Designing a minibinder for a Dysgonomonas repeat domain protein

How can a small helical protein cover a surface that mixes oily side chains, small polar groups and charges of both signs? Nonpolar groups gain from being buried, while polar and charged ones need partners or access to water. That is the problem posed by this site on a bacterial repeat domain-containing protein from Dysgonomonas, whose sequence here may represent a single domain. The structures and the changes in binding all come from computer predictions, with nothing measured.

Target: MKSTVHISGEGKTEKVIDENSITLTAIPDVGWTFKHFVNGESTFTDNPYTLESTEDVEITAAFYVTIEDYLIGLVGFDVNEIALNSIRVFREIEKNSDVSELSMKDKELLYADLLMWAASSPTSYTGSKDSDGGWTHTEAGKTISVTDKKRFENTAKSIYKKYQDKKYNSGIKLVNLW

Starting binder, 72 residues: QEEDLSEEERERLLREYFEFLRELRRYLKSGDAGGFDAEFLQRVIEAARRIFRKKFKEIDDEDFDKFLEEHQ

Backbone model:
Amino acid sequence: MKSTVHISGEGKTEKVIDENSITLTAIPDVGWTFKHFVNGESTFTDNPYTLESTEDVEITAAFYVTIEDYLIGLVGFDVNEIALNSIRVFREIEKNSDVSELSMKDKELLYADLLMWAASSPTSYTGSKDSDGGWTHTEAGKTISVTDKKRFENTAKSIYKKYQDKKYNSGIKLVNLW
Amino acid sequence: QEEDLSEEERERLLREYFEFLRELRRYLKSGDAGGFDAEFLQRVIEAARRIFRKKFKEIDDEDFDKFLEEHQ
Repeated sequence: MKSTVHISGEGKTEKVIDENSITLTAIPDVGWTFKHFVNGESTFTDNPYTLESTEDVEITAAFYVTIEDYLIGLVGFDVNEIALNSIRVFREIEKNSDVSELSMKDKELLYADLLMWAASSPTSYTGSKDSDGGWTHTEAGKTISVTDKKRFENTAKSIYKKYQDKKYNSGIKLVNLW
Repeated sequence: QEEDLSEEERERLLREYFEFLRELRRYLKSGDAGGFDAEFLQRVIEAARRIFRKKFKEIDDEDFDKFLEEHQ
């Protein structure tokens, strides 16, 4: 039995061959997610995936980037799950959506929303622990400077202007009565 | 075309949505939601309702409201 495994996206496979079967384990690269195996016209989400066959097989392991991982990689600062879920739900984007299937408008608006979240969050939290919310600033992650917050805000507003987005910018509500 | 998700996957997604919405309502009540103001978070809740009308038709607005109220 001859087996050929193709890769779509970024990742690799491990293959275990028995007399009558092949077992594939898909291993995504950092920032990538396993989508499915493709065998002919069928897709399979099992991982590992075992196929019993006496004939030659040609299988594709497909990987993709979720909108969440895309945004996290793009901004370069720590983001909590509540912020990501909030903007995703606000824009009516499904969890773990394949970023390659989203419009440029959706991707940029989500990015802008996340930048506005960062710009509006507390930036400096030195030596104090009096948080009353779910987010704390005592972790070893990055702190967002005042200069960065202004830059994030300006970038987000530019994107909102580009798409004439009315959903997030409450300062325009009186003009748009919708 | 028929069902995009198994019954188990749909139930899990519904649970994840309501857990998220419950957390948002806690932030609304506390007045501190990180970088989002209360008006935005209310819009997120209304967007979730629209998603339920479109994708989770077995859950009507009354059911949606009941789930949110039970976890206030």

The site includes helical target residues such as Ile82, Val89, Phe90 and Trp117, along with the charged loop residues Glu92, Glu94, Lys95 and Lys167. The binder faces it with two helices. Each mutant is made from, and compared with, the best design so far, called the template.

1. What does F20L do to the binder's first helix? Phe20 lies against the target's Ile82, Asn85, Ser86 and Val89. The mutant ranks lower, and the starting design remains the template. Leu20 reaches only Asn85 and Val89, while binder Tyr17 picks up a contact with Val89. The smaller side chain probably leaves part of this patch uncovered.

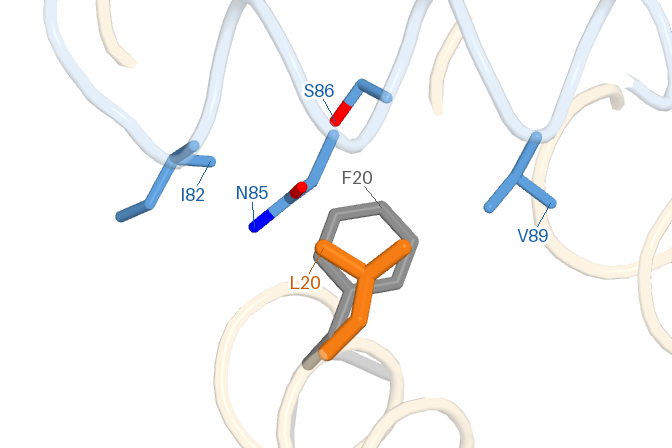
F20L beside target Ile82, Asn85, Ser86 and Val89, with the old side chain gray, the new one orange and target residues blue, as in all the close-ups. Dashes in these pictures mark polar contacts in a single prediction; the description keeps to bonds found in a majority of the models.

2. How does F20W fare, putting a larger ring against those same four target residues? The calculation disfavors it. Trp20 keeps Asn85, Ser86 and Val89 but misses Ile82. Binder Leu24 and Tyr27 gain contacts, while binder Val44 loses the target's Ser86. With both a smaller and a larger replacement giving up Ile82, phenylalanine seems the best fit of the three in this template.

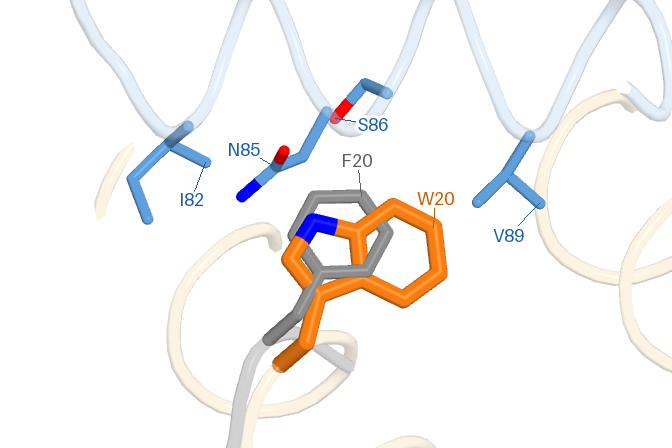
F20W with target Ile82, Asn85, Ser86 and Val89.

3. Does E2S matter? Glu2 sits in a loop at the start of the binder and has no consistent partner on the target. Predicted binding is essentially unchanged, so the template stays. Ser2 finds no partner either, which suggests that a charge at this position has little bearing on the interface.

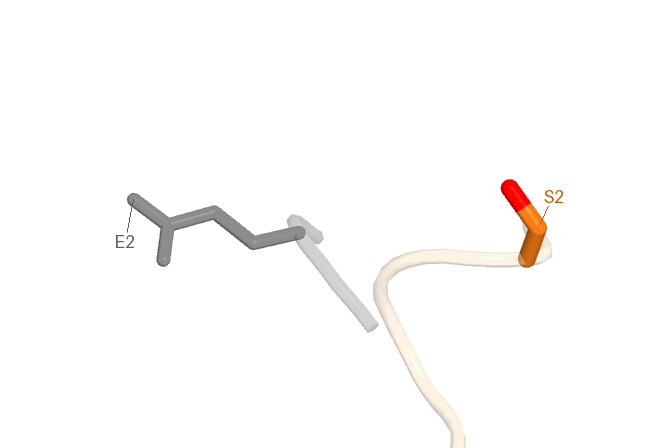
E2S, with the old binder overlaid on the new pose and no target residue near enough to draw.

4. What happens when E16R, L24I and K55Y are combined? In helix 1, Glu16 forms a salt bridge with target Lys95, and Leu24 grazes Ile82 and Ser86. In helix 2, Lys55 lies against target Glu94 and pairs with its charge. Predicted binding is greatly reduced, and the mutant cannot be placed reliably on the target. Arginine would face a like charge at Lys95, and tyrosine cannot form a salt bridge with Glu94. Either could hurt, but the three mutations cannot be judged separately.

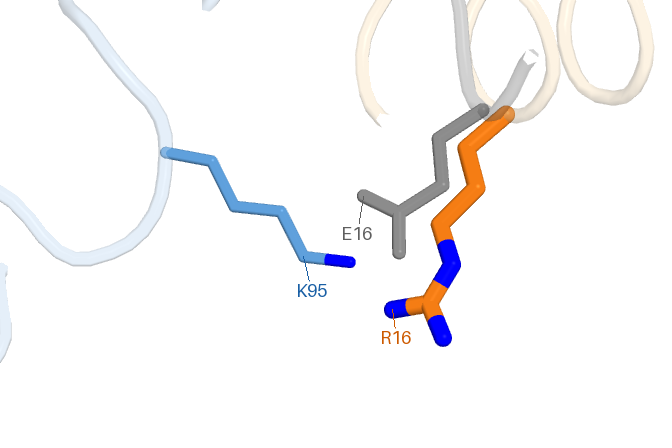
E16R near target Lys95, with the mutant overlaid on the template's pose.

5. What follows from F36Y, R43K and R53Q together, all in helix 2? Phe36 touches the target's Ala83, Ser86, Ile87 and Trp117. Arg43 rests on target Phe90 and hydrogen-bonds to the backbone of Lys167, while Arg53 has no regular contact. This combination ranks below the template. Tyr36 retains only Trp117, Lys43 keeps Phe90 without the hydrogen bond, and Gln53 stays unengaged. Binder Phe40 gains Ser86. The losses at positions 36 and 43 are both plausible causes.

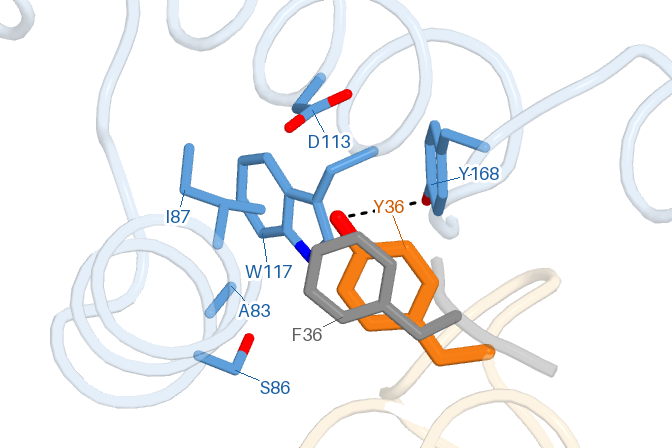
F36Y among target Ala83, Ser86, Ile87, Asp113, Trp117 and Tyr168.

6. How does position 43 respond to R43F? Arginine here both touches target Phe90 and bonds to the Lys167 backbone. The mutant is strongly disfavored by the calculation, which yields no dependable binding arrangement. A phenyl ring cannot donate that hydrogen bond and is less able to bend around its neighbors. Since Lys43 also lacks the bond, the position may need arginine's particular reach and polar tip.

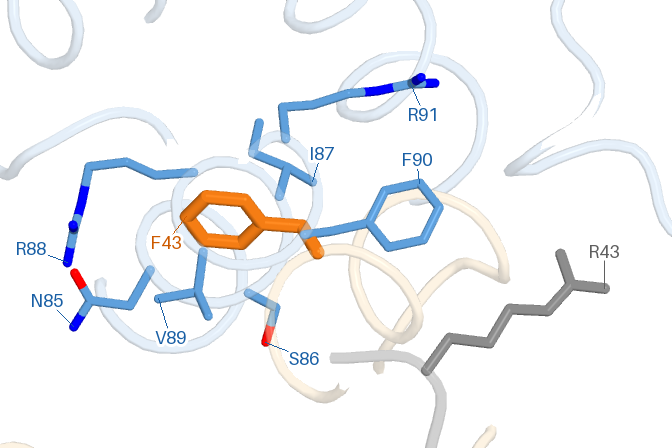
R43F overlaid on the template's pose, beside the target stretch from Asn85 to Arg91.

7. What is the effect of F36Q, which puts an amide in place of the ring touching target Ala83, Ser86, Ile87 and Trp117? This mutant ranks far lower. Gln36 makes no lasting contact, and the binder shifts: its Phe40 trades target Phe90 for Trp117, and its Glu23 leaves Ile82. The ring probably anchors this end of helix 2 in a way that a flexible polar side chain cannot.

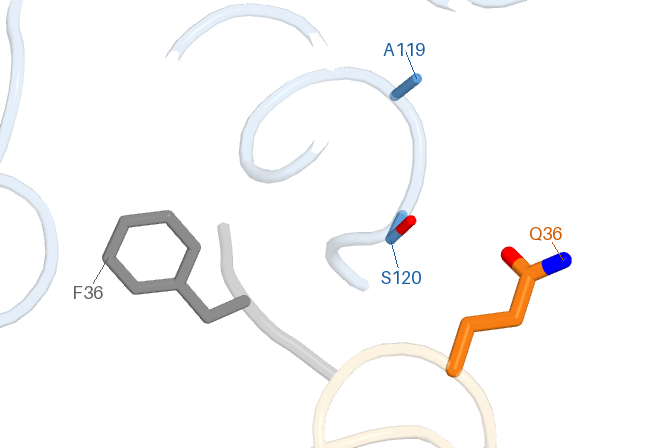
F36Q near target Ala119 and Ser120, with the old binder overlaid on the new pose.

8. What does Y27M change in helix 1, where Tyr27 leans on the target's Ile82? Predicted binding is improved, and this mutant becomes the template. Met27 still touches Ile82, and binder Ala47 loses its contact with Val89, so the contacts offer no clear explanation. Flexible, nonpolar methionine may simply settle against isoleucine more comfortably than a rigid ring does.

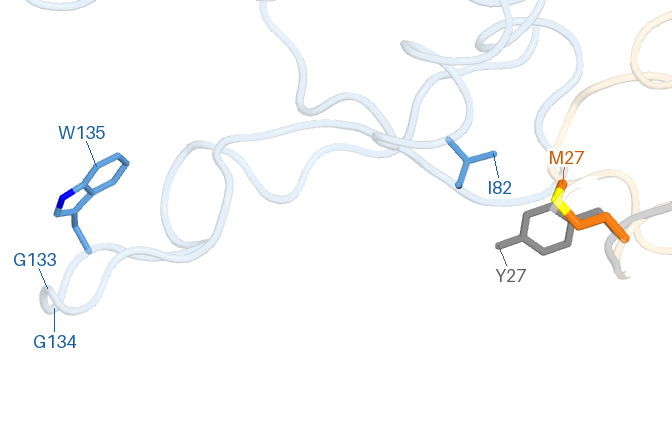
Y27M with target Ile82, Gly133, Gly134 and Trp135.

9. How does F36Y behave alone, on the template carrying Met27? Phe36 still contacts target Ala83, Ser86, Ile87 and Trp117. Predicted binding is reduced. Tyr36 holds on to Ala83 and Trp117 but gives up Ser86 and Ile87. In this setting the added hydroxyl may keep the ring from seating as closely, consistent with the contacts it loses in mutant 5.

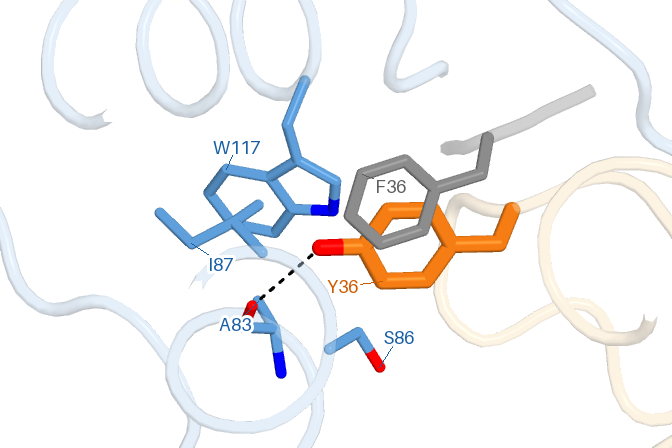
F36Y with target Ala83, Ser86, Ile87 and Trp117.

10. Does K54R make a difference? Lys54, in helix 2, forms a salt bridge with Glu92 in a target loop. The two designs rank about level, and the template keeps its lysine. Arg54 makes the same salt bridge, so the positive charge probably matters more than the shape of the group carrying it.

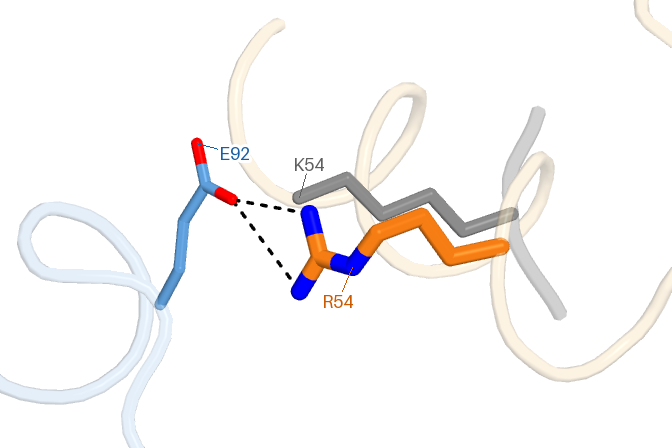
K54R beside target Glu92.

11. What comes of K57P? Lys57 lies in a binder loop just beyond helix 2, with no regular hold on the target. The calculation favors the template over this mutant. Pro57 makes no contact either, but binder Arg43 loses its hydrogen bond to the target's Lys167 backbone, while Ala47 regains Val89. Proline restricts the backbone and may alter how the helix sits, though that link is uncertain.

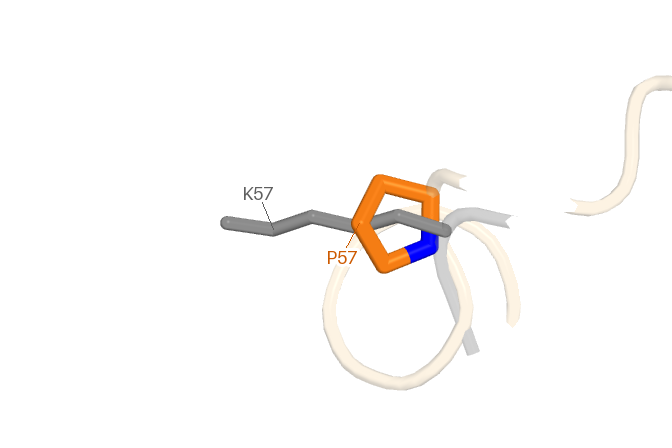
K57P, with the old binder overlaid on the new pose and no target residue within drawing range.

12. What does A47M do in the middle of helix 2, where the methyl group of Ala47 touches target Phe90? Predicted binding drops sharply, and no trustworthy placement of the binder emerges. The likely reason is crowding: where even alanine reaches the target, a long side chain could hold the two surfaces apart.

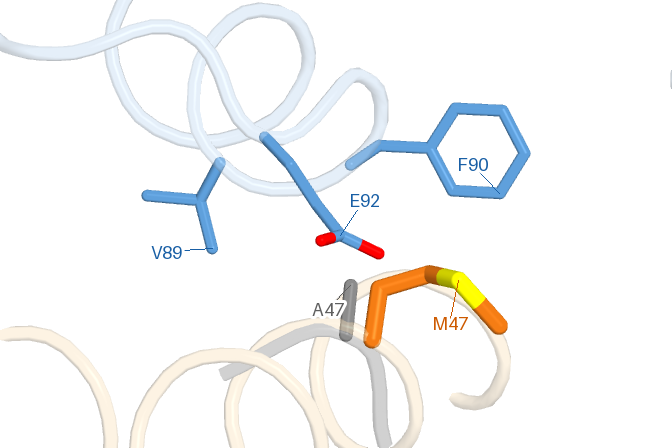
A47M overlaid on the template's pose, near target Val89, Phe90 and Glu92.

13. How do F20L, F36Y and D37L act together? Phe20 covers target Ile82, Asn85, Ser86 and Val89, and Phe36 touches Ala83, Ser86, Ile87 and Trp117. Its neighbor Asp37 has no consistent partner. The mutant ranks higher and becomes the new template. Leu20 again touches Asn85 and Val89, but Tyr36 now occupies a different patch, formed by Met116, Ser120, Tyr168 and Ile172. Leu37 meets Trp117, Ser120 and Ser121. Binder Met27 moves from Ile82 to Trp117, Phe40 also gains Trp117, and Tyr17 gains Val89. Binder Gly34 loses a backbone hydrogen bond to Trp117, and Val44 loses Phe90. F20L and F36Y are each disfavored alone on earlier templates, so context matters. Replacing a charge with leucine may let nonpolar groups gather around Trp117 while the tyrosine relocates, but D37L is never tested alone and cannot take sole credit.

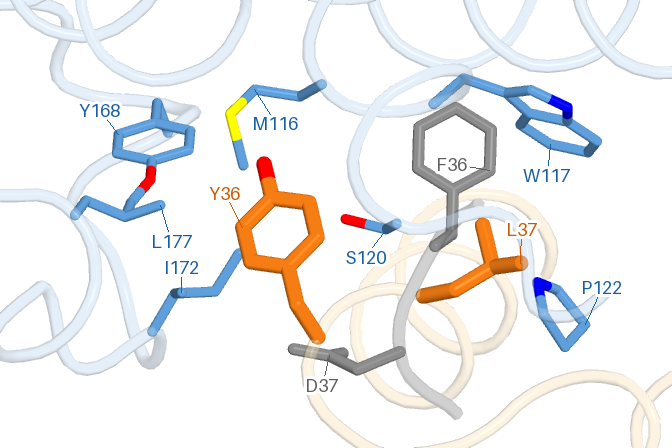
F36Y and D37L among target Met116, Trp117, Ser120, Pro122, Tyr168, Ile172 and Leu177, with the old binder overlaid on the new pose.

14. How is I51M received in helix 2, where Ile51 now touches only the target's Glu92? It is disfavored by the calculation. Met51 reaches both Val89 and Glu92, and binder Val44 regains Phe90, but Tyr17 loses Val89. Methionine may compete with Tyr17 for that surface, so a longer reach need not mean a better fit.

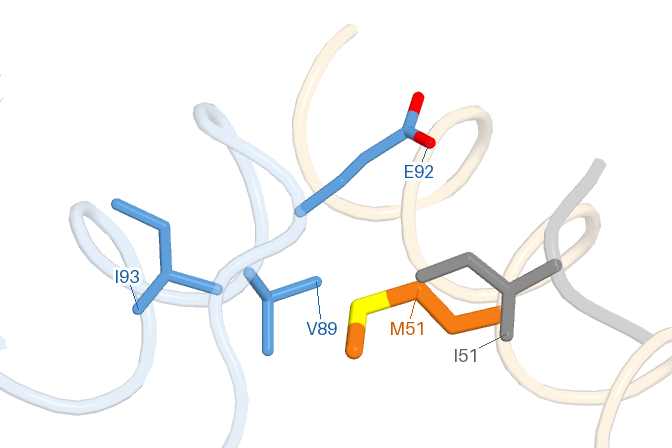
I51M with target Val89, Glu92 and Ile93.

15. What happens when D32A, I51M and K54R come together? Asp32, in a binder loop, brushes target Pro122, while Ile51 touches Glu92 and Lys54 pairs with its charge. Predicted binding is reduced, and the template stands. Ala32 and binder Met27 both meet target Tyr125, Met51 touches Val89, Glu92 and Glu94, and Arg54 keeps the salt bridge. As before, Val44 gains Phe90 and Tyr17 loses Val89. Given the earlier single mutants, I51M is the likeliest burden, while the effect of D32A remains unknown.

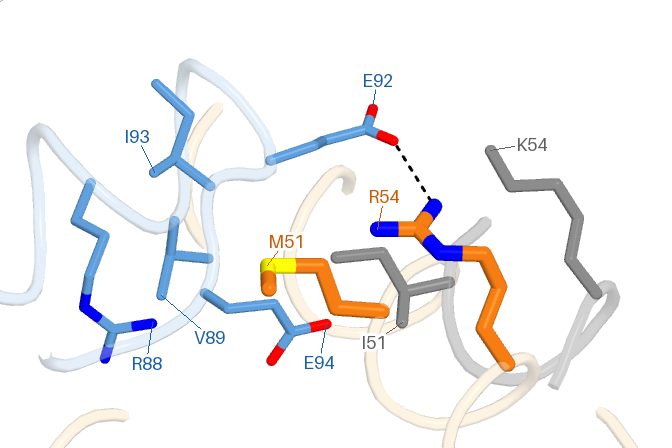
I51M and K54R with target Arg88, Val89, Glu92, Ile93 and Glu94.

16. What do L24M, E39Y and A48L do as a set? All three original residues make only glancing contact with the target: Leu24, in helix 1, with Ile82 and Ser86, and in helix 2, Glu39 with Ile172 and Ala48 with Val89. The mutant ranks lower than the template. Met24 remains marginal. Tyr39 hydrogen-bonds to the backbone of Lys167 and Gly171 and touches Ser170, Gly171 and Leu174, while Leu48 lies against Val89. However, binder Tyr17 loses Val89, and both Ile51 and Lys54 lose Glu92. Those losses may outweigh the gains, though no single mutation can be blamed.

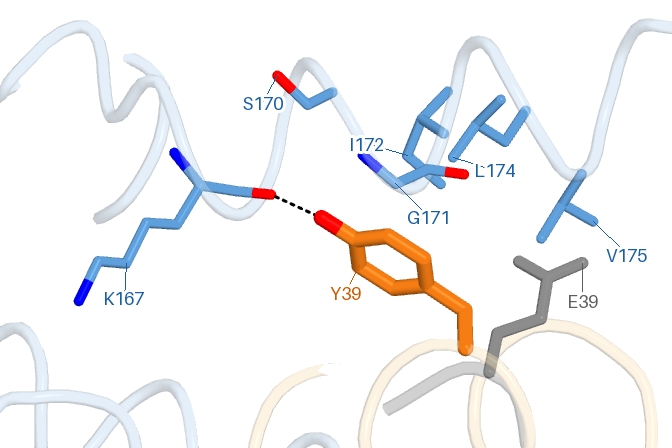
E39Y with target Lys167, Ser170, Gly171, Ile172, Leu174 and Val175.

The best design overall is mutant 13, which carries F20L, Y27M, F36Y and D37L. It ranks far above the starting binder, and its interface is predicted with confidence.

Final binder: QEEDLSEEERERLLREYFELLRELRRMLKSGDAGGYLAEFLQRVIEAARRIFRKKFKEIDDEDFDKFLEEHQ

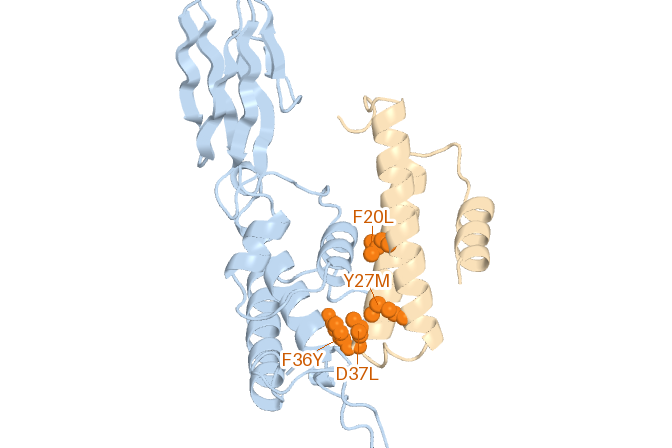
The whole final complex, with the target pale blue, the binder pale orange and side chains that differ from the start as orange spheres.

What does this target want from a binder? The predictions favor nonpolar cover for its Trp117, supplied by binder Met27, Leu37, Phe40 and Leu41, with Phe40 also spanning Ser86, Ile87 and Phe90. They favor an aromatic ring at position 36: phenylalanine in the original arrangement, or tyrosine against Met116, Tyr168 and Ile172 when Leu20 and Leu37 accompany it. Around target Val89, the preferred design uses Tyr17, Leu20, Val44 and a small Ala47, with isoleucine favored over methionine at nearby position 51.

On the polar side, the predictions favor keeping binder Arg43, which touches Phe90 and bonds to the backbone of Lys167 and Ser170. They also support complementary charges: Glu16 opposite target Lys95, Arg50 and Lys54 opposite Glu92, and Lys55 opposite Glu94. Of these, only position 54 is tested alone, and it accepts arginine. They weigh against glutamine at 36, phenylalanine at 43, a long side chain at 47, proline at 57 and, in the starting design, tryptophan at 20. Added bulk that displaces existing contacts tends to be disfavored, and a mutation's predicted value can depend on the others that come with it.